# Fitting antibody loops to the helices of ExbD

This site on the biopolymer transporter ExbD, from an Acidobacteriota bacterium, mixes acidic side chains with small hydrophobic patches. An antibody Fv has to cover the nonpolar surface while giving polar partners to the charges it buries. All structures and outcomes here come from computation, and none has been measured.

Target: MRNRQQSQQSRTIVIQIVWTTNGQPPALKINQENVRWEDLETRLAEIYLKRAEKVAFVRGDADVDFQYVADVIDVAHHAGVERIGLLTEQPESGGE

Starting Fv: VH: EVQLQQSGAELVRPGASVKLSCTASGFSLNVNSIHWVKQRPEQGLEWIGRILAGLGITEYDPSFQGKATITADTSSNTAYLELSSLTSEDTAVYYCTRIEYYQPAGRAYWGQGTSVTVSS VL: DIQMTQSPASLSASVGETVTITCRASGNIDNRLAWYQQKQGKSPQLLVYNAYSLVDGVPSRFSGSGSGTQYSLKINSLQPEDFGSYYCQHYYQGPRLTFGGGTKLEVK

Structure prediction before any mutation:
Amino acid sequence: MRNRQQSQQSRTIVIQIVWTTNGQPPALKINQENVRWEDLETRLAEIYLKRAEKVAFVRGDADVDFQYVADVIDVAHHAGVERIGLLTEQPESGGE
Amino acid sequence: EVQLQQSGAELVRPGASVKLSCTASGFSLNVNSIHWVKQRPEQGLEWIGRILAGLGITEYDPSFQGKATITADTSSNTAYLELSSLTSEDTAVYYCTRIEYYQPAGRAYWGQGTSVTVSS
Amino acid sequence: DIQMTQSPASLSASVGETVTITCRASGNIDNRLAWYQQKQGKSPQLLVYNAYSLVDGVPSRFSGSGSGTQYSLKINSLQPEDFGSYYCQHYYQGPRLTFGGGTKLEVK
């Protein structure tokens, strides 16, 4: 059963790390919004000013260097995110 | 143009309290963390804690619980470190810093430090 | 918390020499390691982050290496301005900053 009056996007923050090209940093999105690397921390903190739950999920494309995933996790923690889940590339509904 | 300007040197008596300031320019303390670090004479660097003022987050090293209180005034973009019940062990330089350890923009910004001398 | 053991505590070297400073973590820190330089009376300055990444403007004679629990800072062909104190610092798993004990690099 889906809730008619709730937006699933407004309750779940997904930080996407999108592979671009060899030798370049990946692109970043928060849900559907593009964000620059230098703005990620500030944008996450702004989002969580208005949310009681400090939870985010991180998804990286298969070719993305793990260092970028680790960097995003670090930024999210510094921005006040309390719990961070990793999503696989394959679509799966909520995990543990 | 990111800068952290700290308050001036303090000479204080044992048992007193002191409140140090760190005024930021080029970014907002409301959504960016400030850390405080202690360095005693001829000693290494010790993390005291950090504040992320807009989310109401303050974190401390356990050894500074009860000694240090970190606050901020977002309207003046200023973080504060208050030290209570001062002893000679509190004689140190105190730094505020903003840390960014991620690609491609790894950077650290440090205030100039505030010297606190506790004189018996 | 994961502790940092830095060695040596002091080191004497001449201009033009190559030196290496090491830090050992008491557990895996997954390359979440920074290196700082601090000159007498000045604030610490970041040289390296994420174990290998050189901050813009830092001379290429500085390099970081290591993984897991063992990390090193190498300074090739020391210059007069390189003498001072050096600190490693890990930031694994949170906002806490954990510093090594420092290395004082003095001119011989």

Numbering runs sequentially along each chain. Each mutant is built on the running best and compared with it.

## The heavy-chain loops over the helices

Heavy-chain Y102M replaces a CDR-H3 ring that rests on target V75. The swap is predicted to reduce binding. No reliable pose emerges, so it is only an inference that a flexible methionine cannot replace the broad ring.

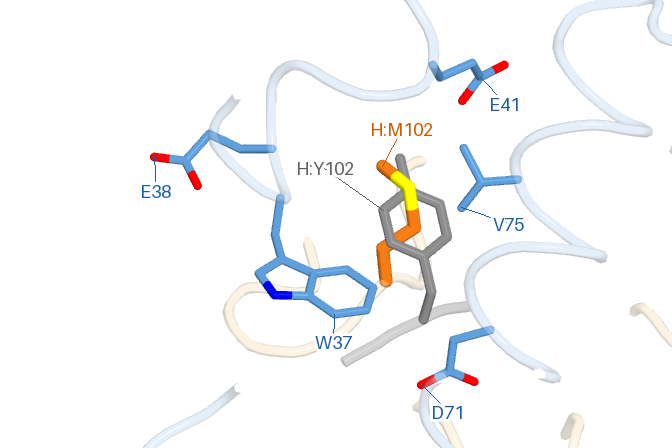
Heavy-chain Y102M with target W37, E38, E41, D71 and V75, showing the old side chain in gray, the new in orange and target residues in blue. Dashes in these pictures mark polar contacts in a single prediction; the text goes by what most predictions agree on, which may be fewer bonds.

Heavy-chain Y101K changes the neighboring tyrosine, which has no lasting target contact. The predicted effect on binding is strongly favorable, and this becomes the running best. K101 forms a salt bridge with target D74 and lies against H78, while light-chain R32 gives up its own bridge to D74. Heavy-chain S33 and R50 also engage target E41, and R50 settles against H78. An idle position now seems to complement the acidic surface.

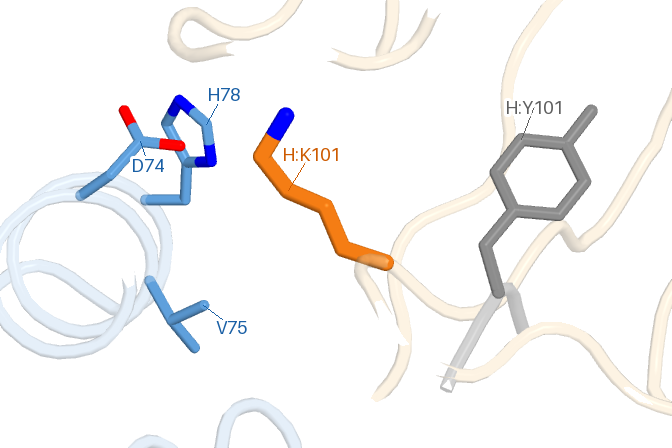
Heavy-chain Y101K with target D74, V75 and H78, the old binder overlaid on the new pose.

Heavy-chain L52Q alters a CDR-H2 leucine that covers target A45 and A79. The mutant is expected to lose affinity. Glutamine only grazes A45, and its amide is probably a poor match for alanine methyl groups.

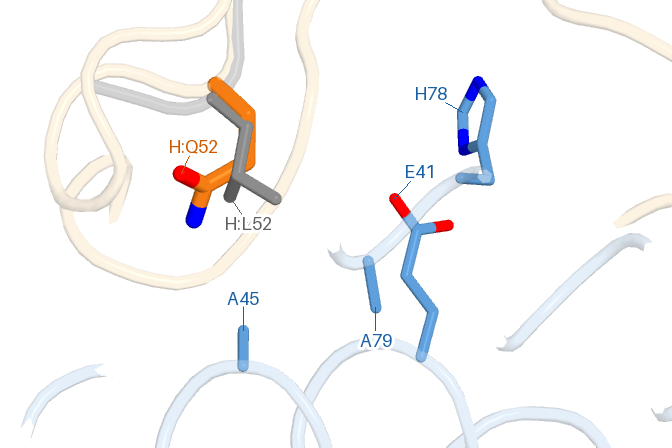
Heavy-chain L52Q with target E41, A45, H78 and A79.

The next mutant combines heavy-chain N32L and S33I with light-chain P95Y. N32 and S33 hydrogen-bond to target T42 and E41, respectively, and P95 brushes H78. Predicted affinity falls sharply, with no dependable pose. Lost hydrogen bonds or added bulk could be responsible, but the swaps cannot be separated.

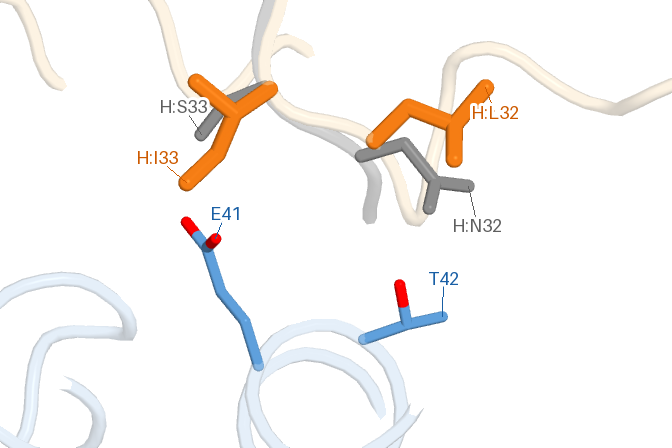
Heavy-chain S33I and N32L with target E41 and T42, the mutant overlaid on the earlier pose.

Heavy-chain S33R, R50K and E100S come together. S33 and R50 both engage target E41, R50 also holds H78, and E100 sits near the like-charged target D39. The mutant behaves as a weaker binder in the model. R33 bridges to E41 and touches H78, K50 retains only a hydrogen bond to H78, and S100 skims E38. The new salt bridge apparently does not offset what the combination gives up.

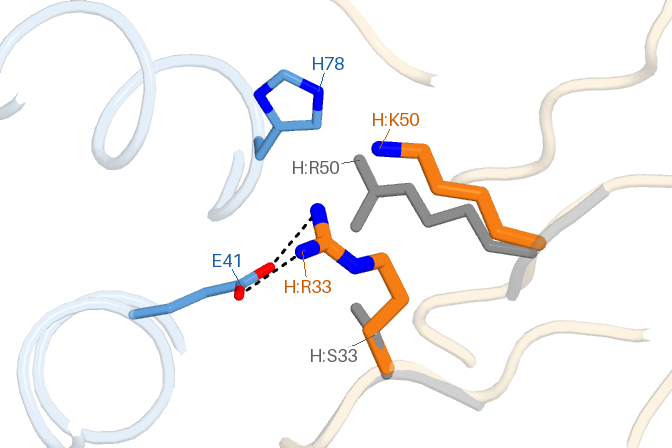
Heavy-chain R50K and S33R with target E41 and H78.

Heavy-chain G54M adds a side chain where CDR-H2 just reaches target L49. Under this swap, predicted binding is much worse, and the complex cannot be placed reliably. There may be no room beside the helix, or the loop may need glycine's backbone freedom.

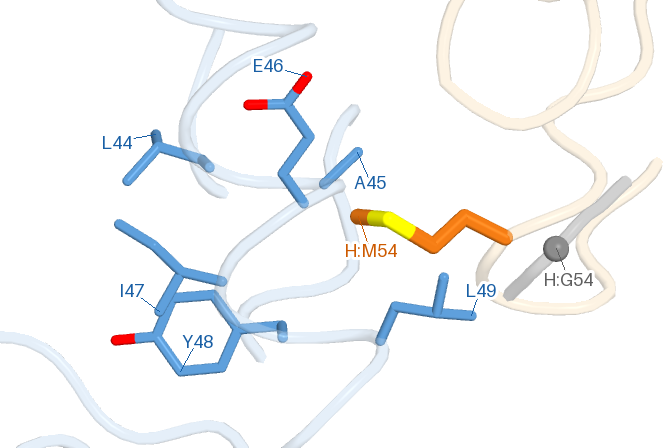
Heavy-chain G54M with target L44 through L49, the mutant overlaid on the earlier pose.

## The light-chain edge and the surrounding loops

Light-chain D30H replaces a CDR-L1 aspartate lying against target Q67. The swap is predicted to improve binding and is carried forward. Histidine touches the same glutamine, so contacts alone do not explain the gain. Removing a negative charge near an acidic surface may help.

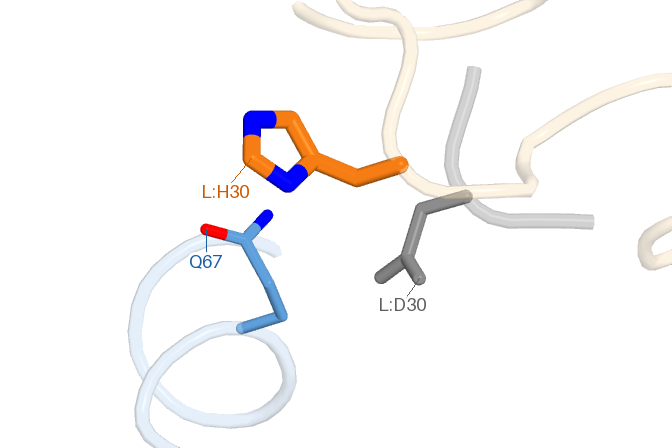
Light-chain D30H with target Q67.

Heavy-chain E100Y changes a glutamate in marginal contact with target E38. The computed effect on binding is favorable, and the swap joins the running best. Tyrosine lies against E38, plausibly replacing repulsion with useful contact. Elsewhere, light-chain Y92 gains a hydrogen bond to target Q67, and heavy-chain Q103 leaves target W37.

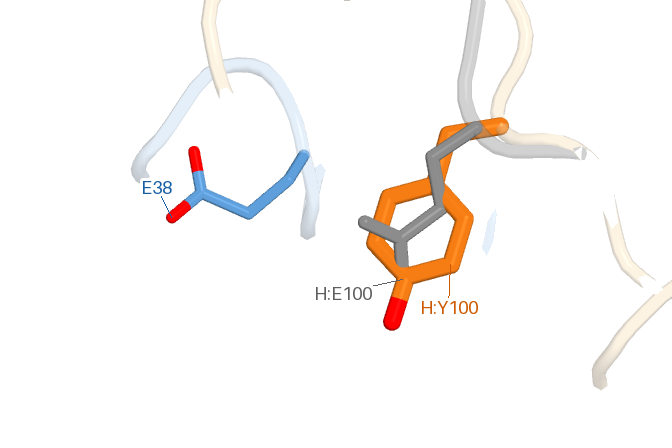
Heavy-chain E100Y with target E38.

Heavy-chain L55M and Q103N are paired with light-chain Y91L. L55 rests on target A45 and Y48, Q103 has no steady partner, and Y91 grazes target D74. The mutant is expected to gain affinity, and all three swaps are kept. M55 extends its reach to target L49, K54 and G80, L91 meets H78, and N103 remains unengaged. Broader packing may explain the gain, though no swap can be credited alone.

Nearby contacts also rearrange. On the heavy chain, the S33 backbone bonds to target E41 as R50 loses that salt bridge, K101 presses closer to D74, and Y102 trades V75 for P25. The light-chain G94 backbone releases target D74.

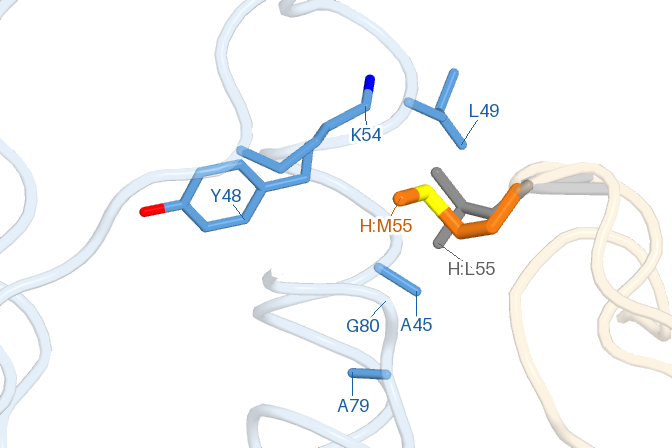
Heavy-chain L55M with target A45, Y48, L49, K54, A79 and G80.

Light-chain Q93R changes a CDR-L3 residue that touches target D74 and hydrogen-bonds to it through its own backbone. Predicted affinity about matches the running best, which stays unchanged. Arginine keeps the backbone bond but forms no salt bridge, so proximity to an acid seems insufficient.

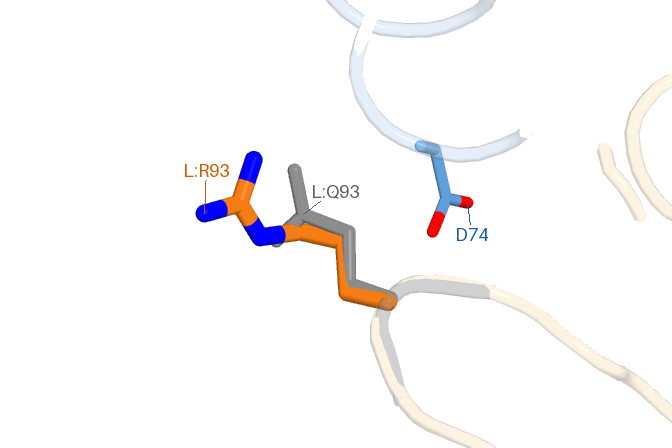
Light-chain Q93R with target D74.

## CDR-H1 and the rim of the interface

Heavy-chain V31N replaces a valine nestled against target T42, A45 and E46. The mutant behaves as a far poorer binder in the model. The pose shifts, taking N31 to target H77 and giving heavy-chain Y102 a hydrogen bond to target D71. Heavy-chain S33 loses its backbone bond to target E41, and heavy-chain M55 leaves target A45 and L49. The nonpolar valine probably helps seat both loops on this helix.

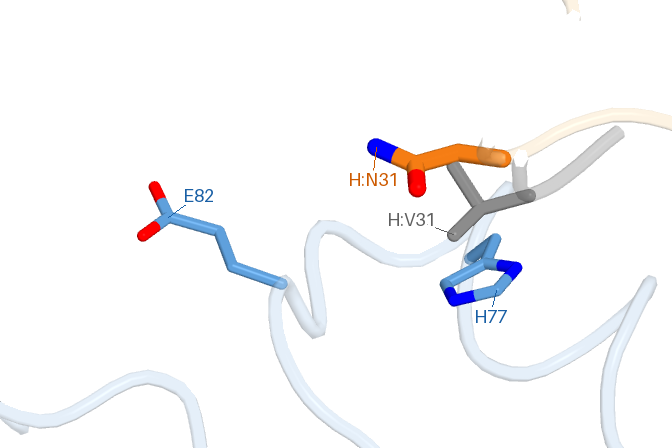
Heavy-chain V31N with target H77 and E82, the old binder overlaid on the new pose.

Heavy-chain S28T alters a CDR-H1 serine with no persistent target contact. Predicted binding is essentially unaffected, and the swap is not kept. Threonine also finds no partner, so its extra methyl likely faces solvent.

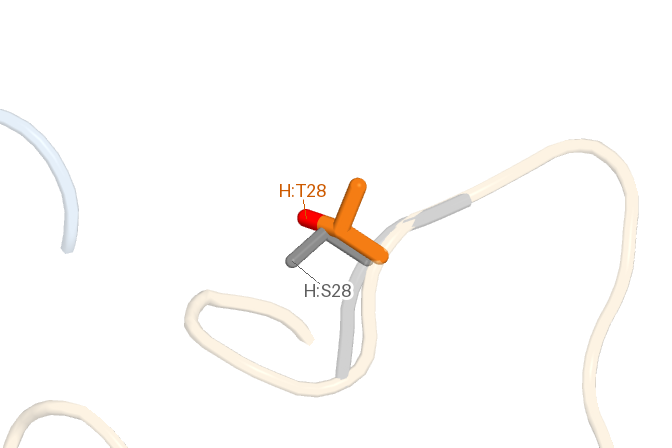
Heavy-chain S28T, with no target residue near enough to draw.

Light-chain H30N revisits the histidine, which now both touches and hydrogen-bonds to target Q67. The swap does almost nothing to predicted binding, so H30 stays. Asparagine preserves both interactions, and light-chain R32 also reaches Q67. This suggests that being polar and non-acidic matters more here than having a ring.

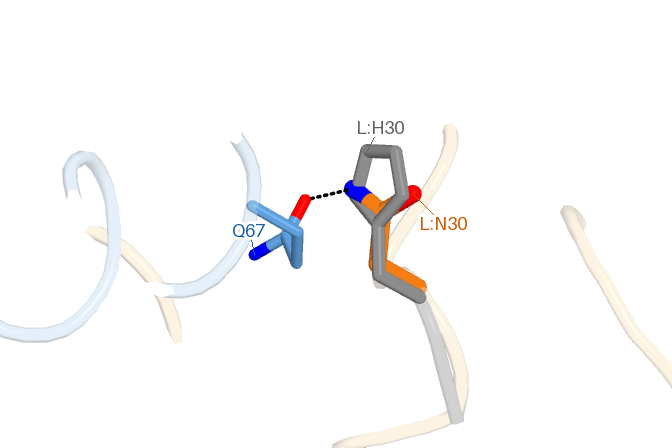
Light-chain H30N with target Q67.

Light-chain Q93N shortens the glutamine that lies against target D74 and bonds to it through the backbone. The predicted effect on binding is neutral, and Q93 is retained. As with arginine, the packing goes while the backbone bond survives, suggesting that the side chain contributes little.

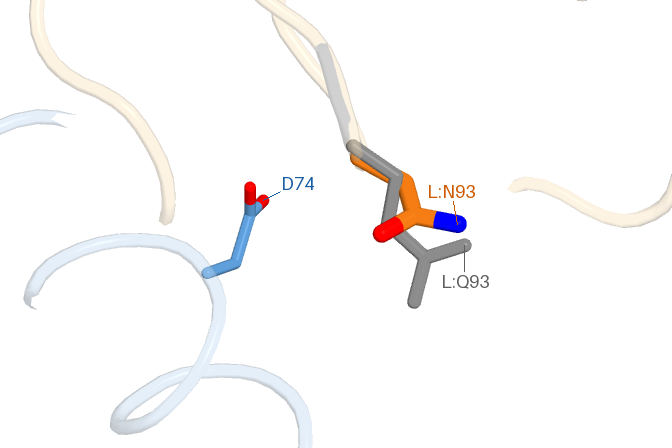
Light-chain Q93N with target D74.

Heavy-chain I57R changes a CDR-H2 residue that skims target H78, A79 and G80. The mutant is expected to keep about the same affinity and is not carried forward. Arginine rests on G80, while heavy-chain L52 loses contact with target A45. These small changes may cancel.

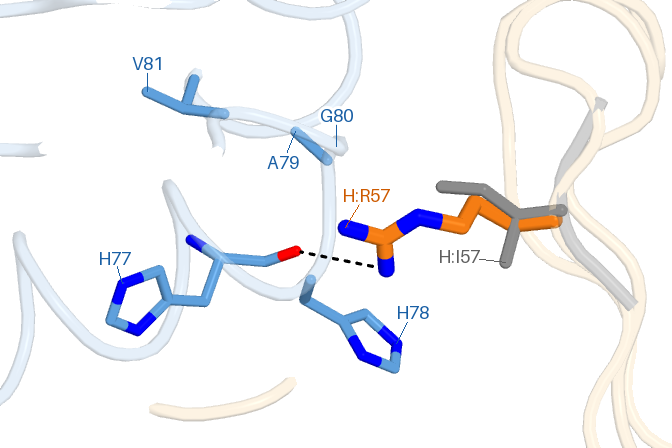
Heavy-chain I57R with target H77 through V81.

## Around target E41 and H78

Heavy-chain S33E, I57Y and A105N are made together. S33 hydrogen-bonds to target E41 through both side chain and backbone, I57 brushes target H78 through G80, and A105 sits against target E38. Predicted affinity drops steeply, and no credible pose is found. A glutamate facing E41 is a plausible cause, although crowding from either other swap could contribute.

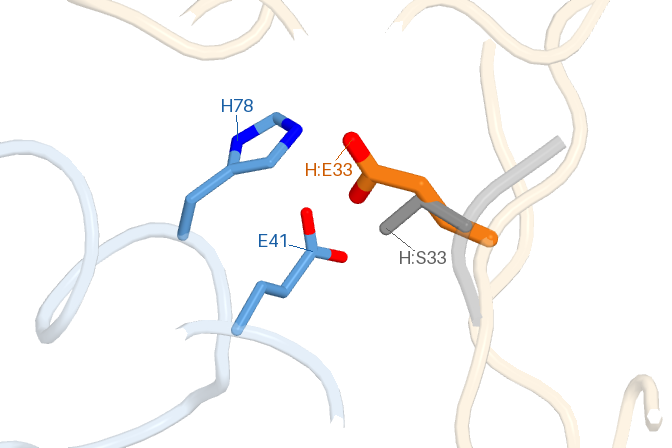
Heavy-chain S33E with target E41 and H78, the mutant overlaid on the earlier pose.

Heavy-chain R50K, this time alone, replaces an arginine that lies against target H78 and hydrogen-bonds to its side chain and backbone. The mutant behaves as a weaker binder in the model. Lysine keeps the backbone bond and bridges to target E41, and light-chain G94 and P95 gain contacts with target D74 and H78, respectively. However, heavy-chain K101 loses its packing against target D74, V75 and H78. As in the earlier mutant containing R50K, lysine holds H78 less fully, so the flat guanidinium may help organize this region.

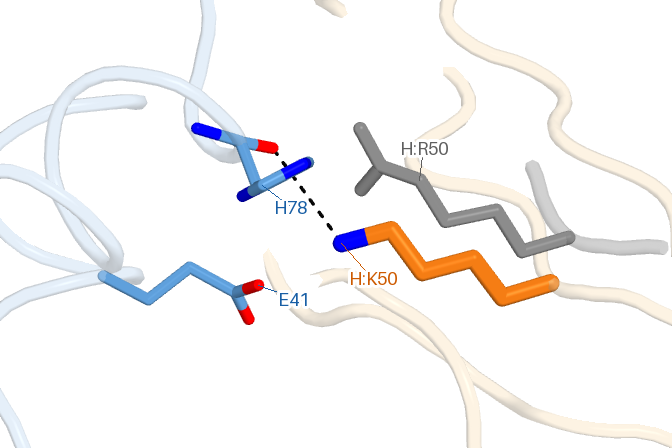
Heavy-chain R50K with target E41 and H78.

## What this surface asks of a binder

The best design overall carries heavy-chain L55M, E100Y, Y101K and Q103N with light-chain D30H and Y91L. It is predicted to bind far better than the start, with a confidently modelled interface.

Final Fv: VH: EVQLQQSGAELVRPGASVKLSCTASGFSLNVNSIHWVKQRPEQGLEWIGRILAGMGITEYDPSFQGKATITADTSSNTAYLELSSLTSEDTAVYYCTRIYKYNPAGRAYWGQGTSVTVSS VL: DIQMTQSPASLSASVGETVTITCRASGNIHNRLAWYQQKQGKSPQLLVYNAYSLVDGVPSRFSGSGSGTQYSLKINSLQPEDFGSYYCQHLYQGPRLTFGGGTKLEVK

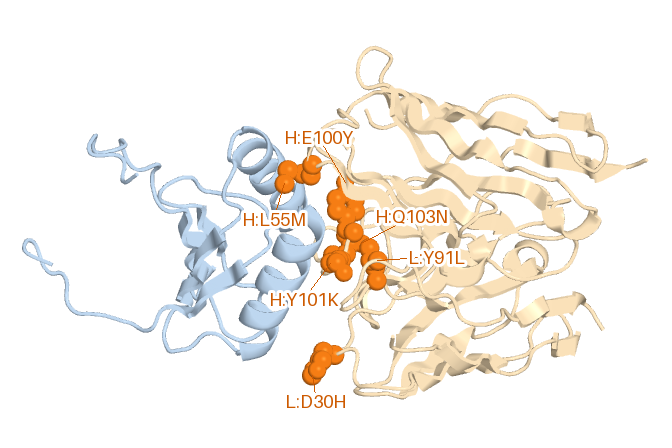
The whole final complex, with the target in pale blue, the binder in pale orange and side chains that differ from the start as orange spheres.

The predictions favor positive charge placed where it can reach an acid. Heavy-chain K101 on target D74 has the clearest support, and the final model also pairs heavy-chain R107 with target E38 and light-chain R32 with target D71. At heavy-chain position 50, arginine is preferred over lysine for holding target H78.

They also favor nonpolar side chains around target A45, supplied by heavy-chain V31, L52 and M55, with glycine at heavy-chain position 54. Heavy-chain Y100 and Y102 provide rings, the first against target E38 and the second against P25, W37, Y68 and D71. Small polar heavy-chain N32 and S33 suit target T42 and E41, though they were changed only in combinations. Light-chain position 30 takes histidine or asparagine beside target Q67. Heavy-chain positions 28 and 57 and light-chain position 93 tolerate the single swaps tried, without predicted gain.

The predictions argue against acids at heavy-chain position 100 and light-chain position 30, polar replacements for heavy-chain V31 or L52, bulk at heavy-chain G54, and new salt bridges gained at the expense of packing around target H78.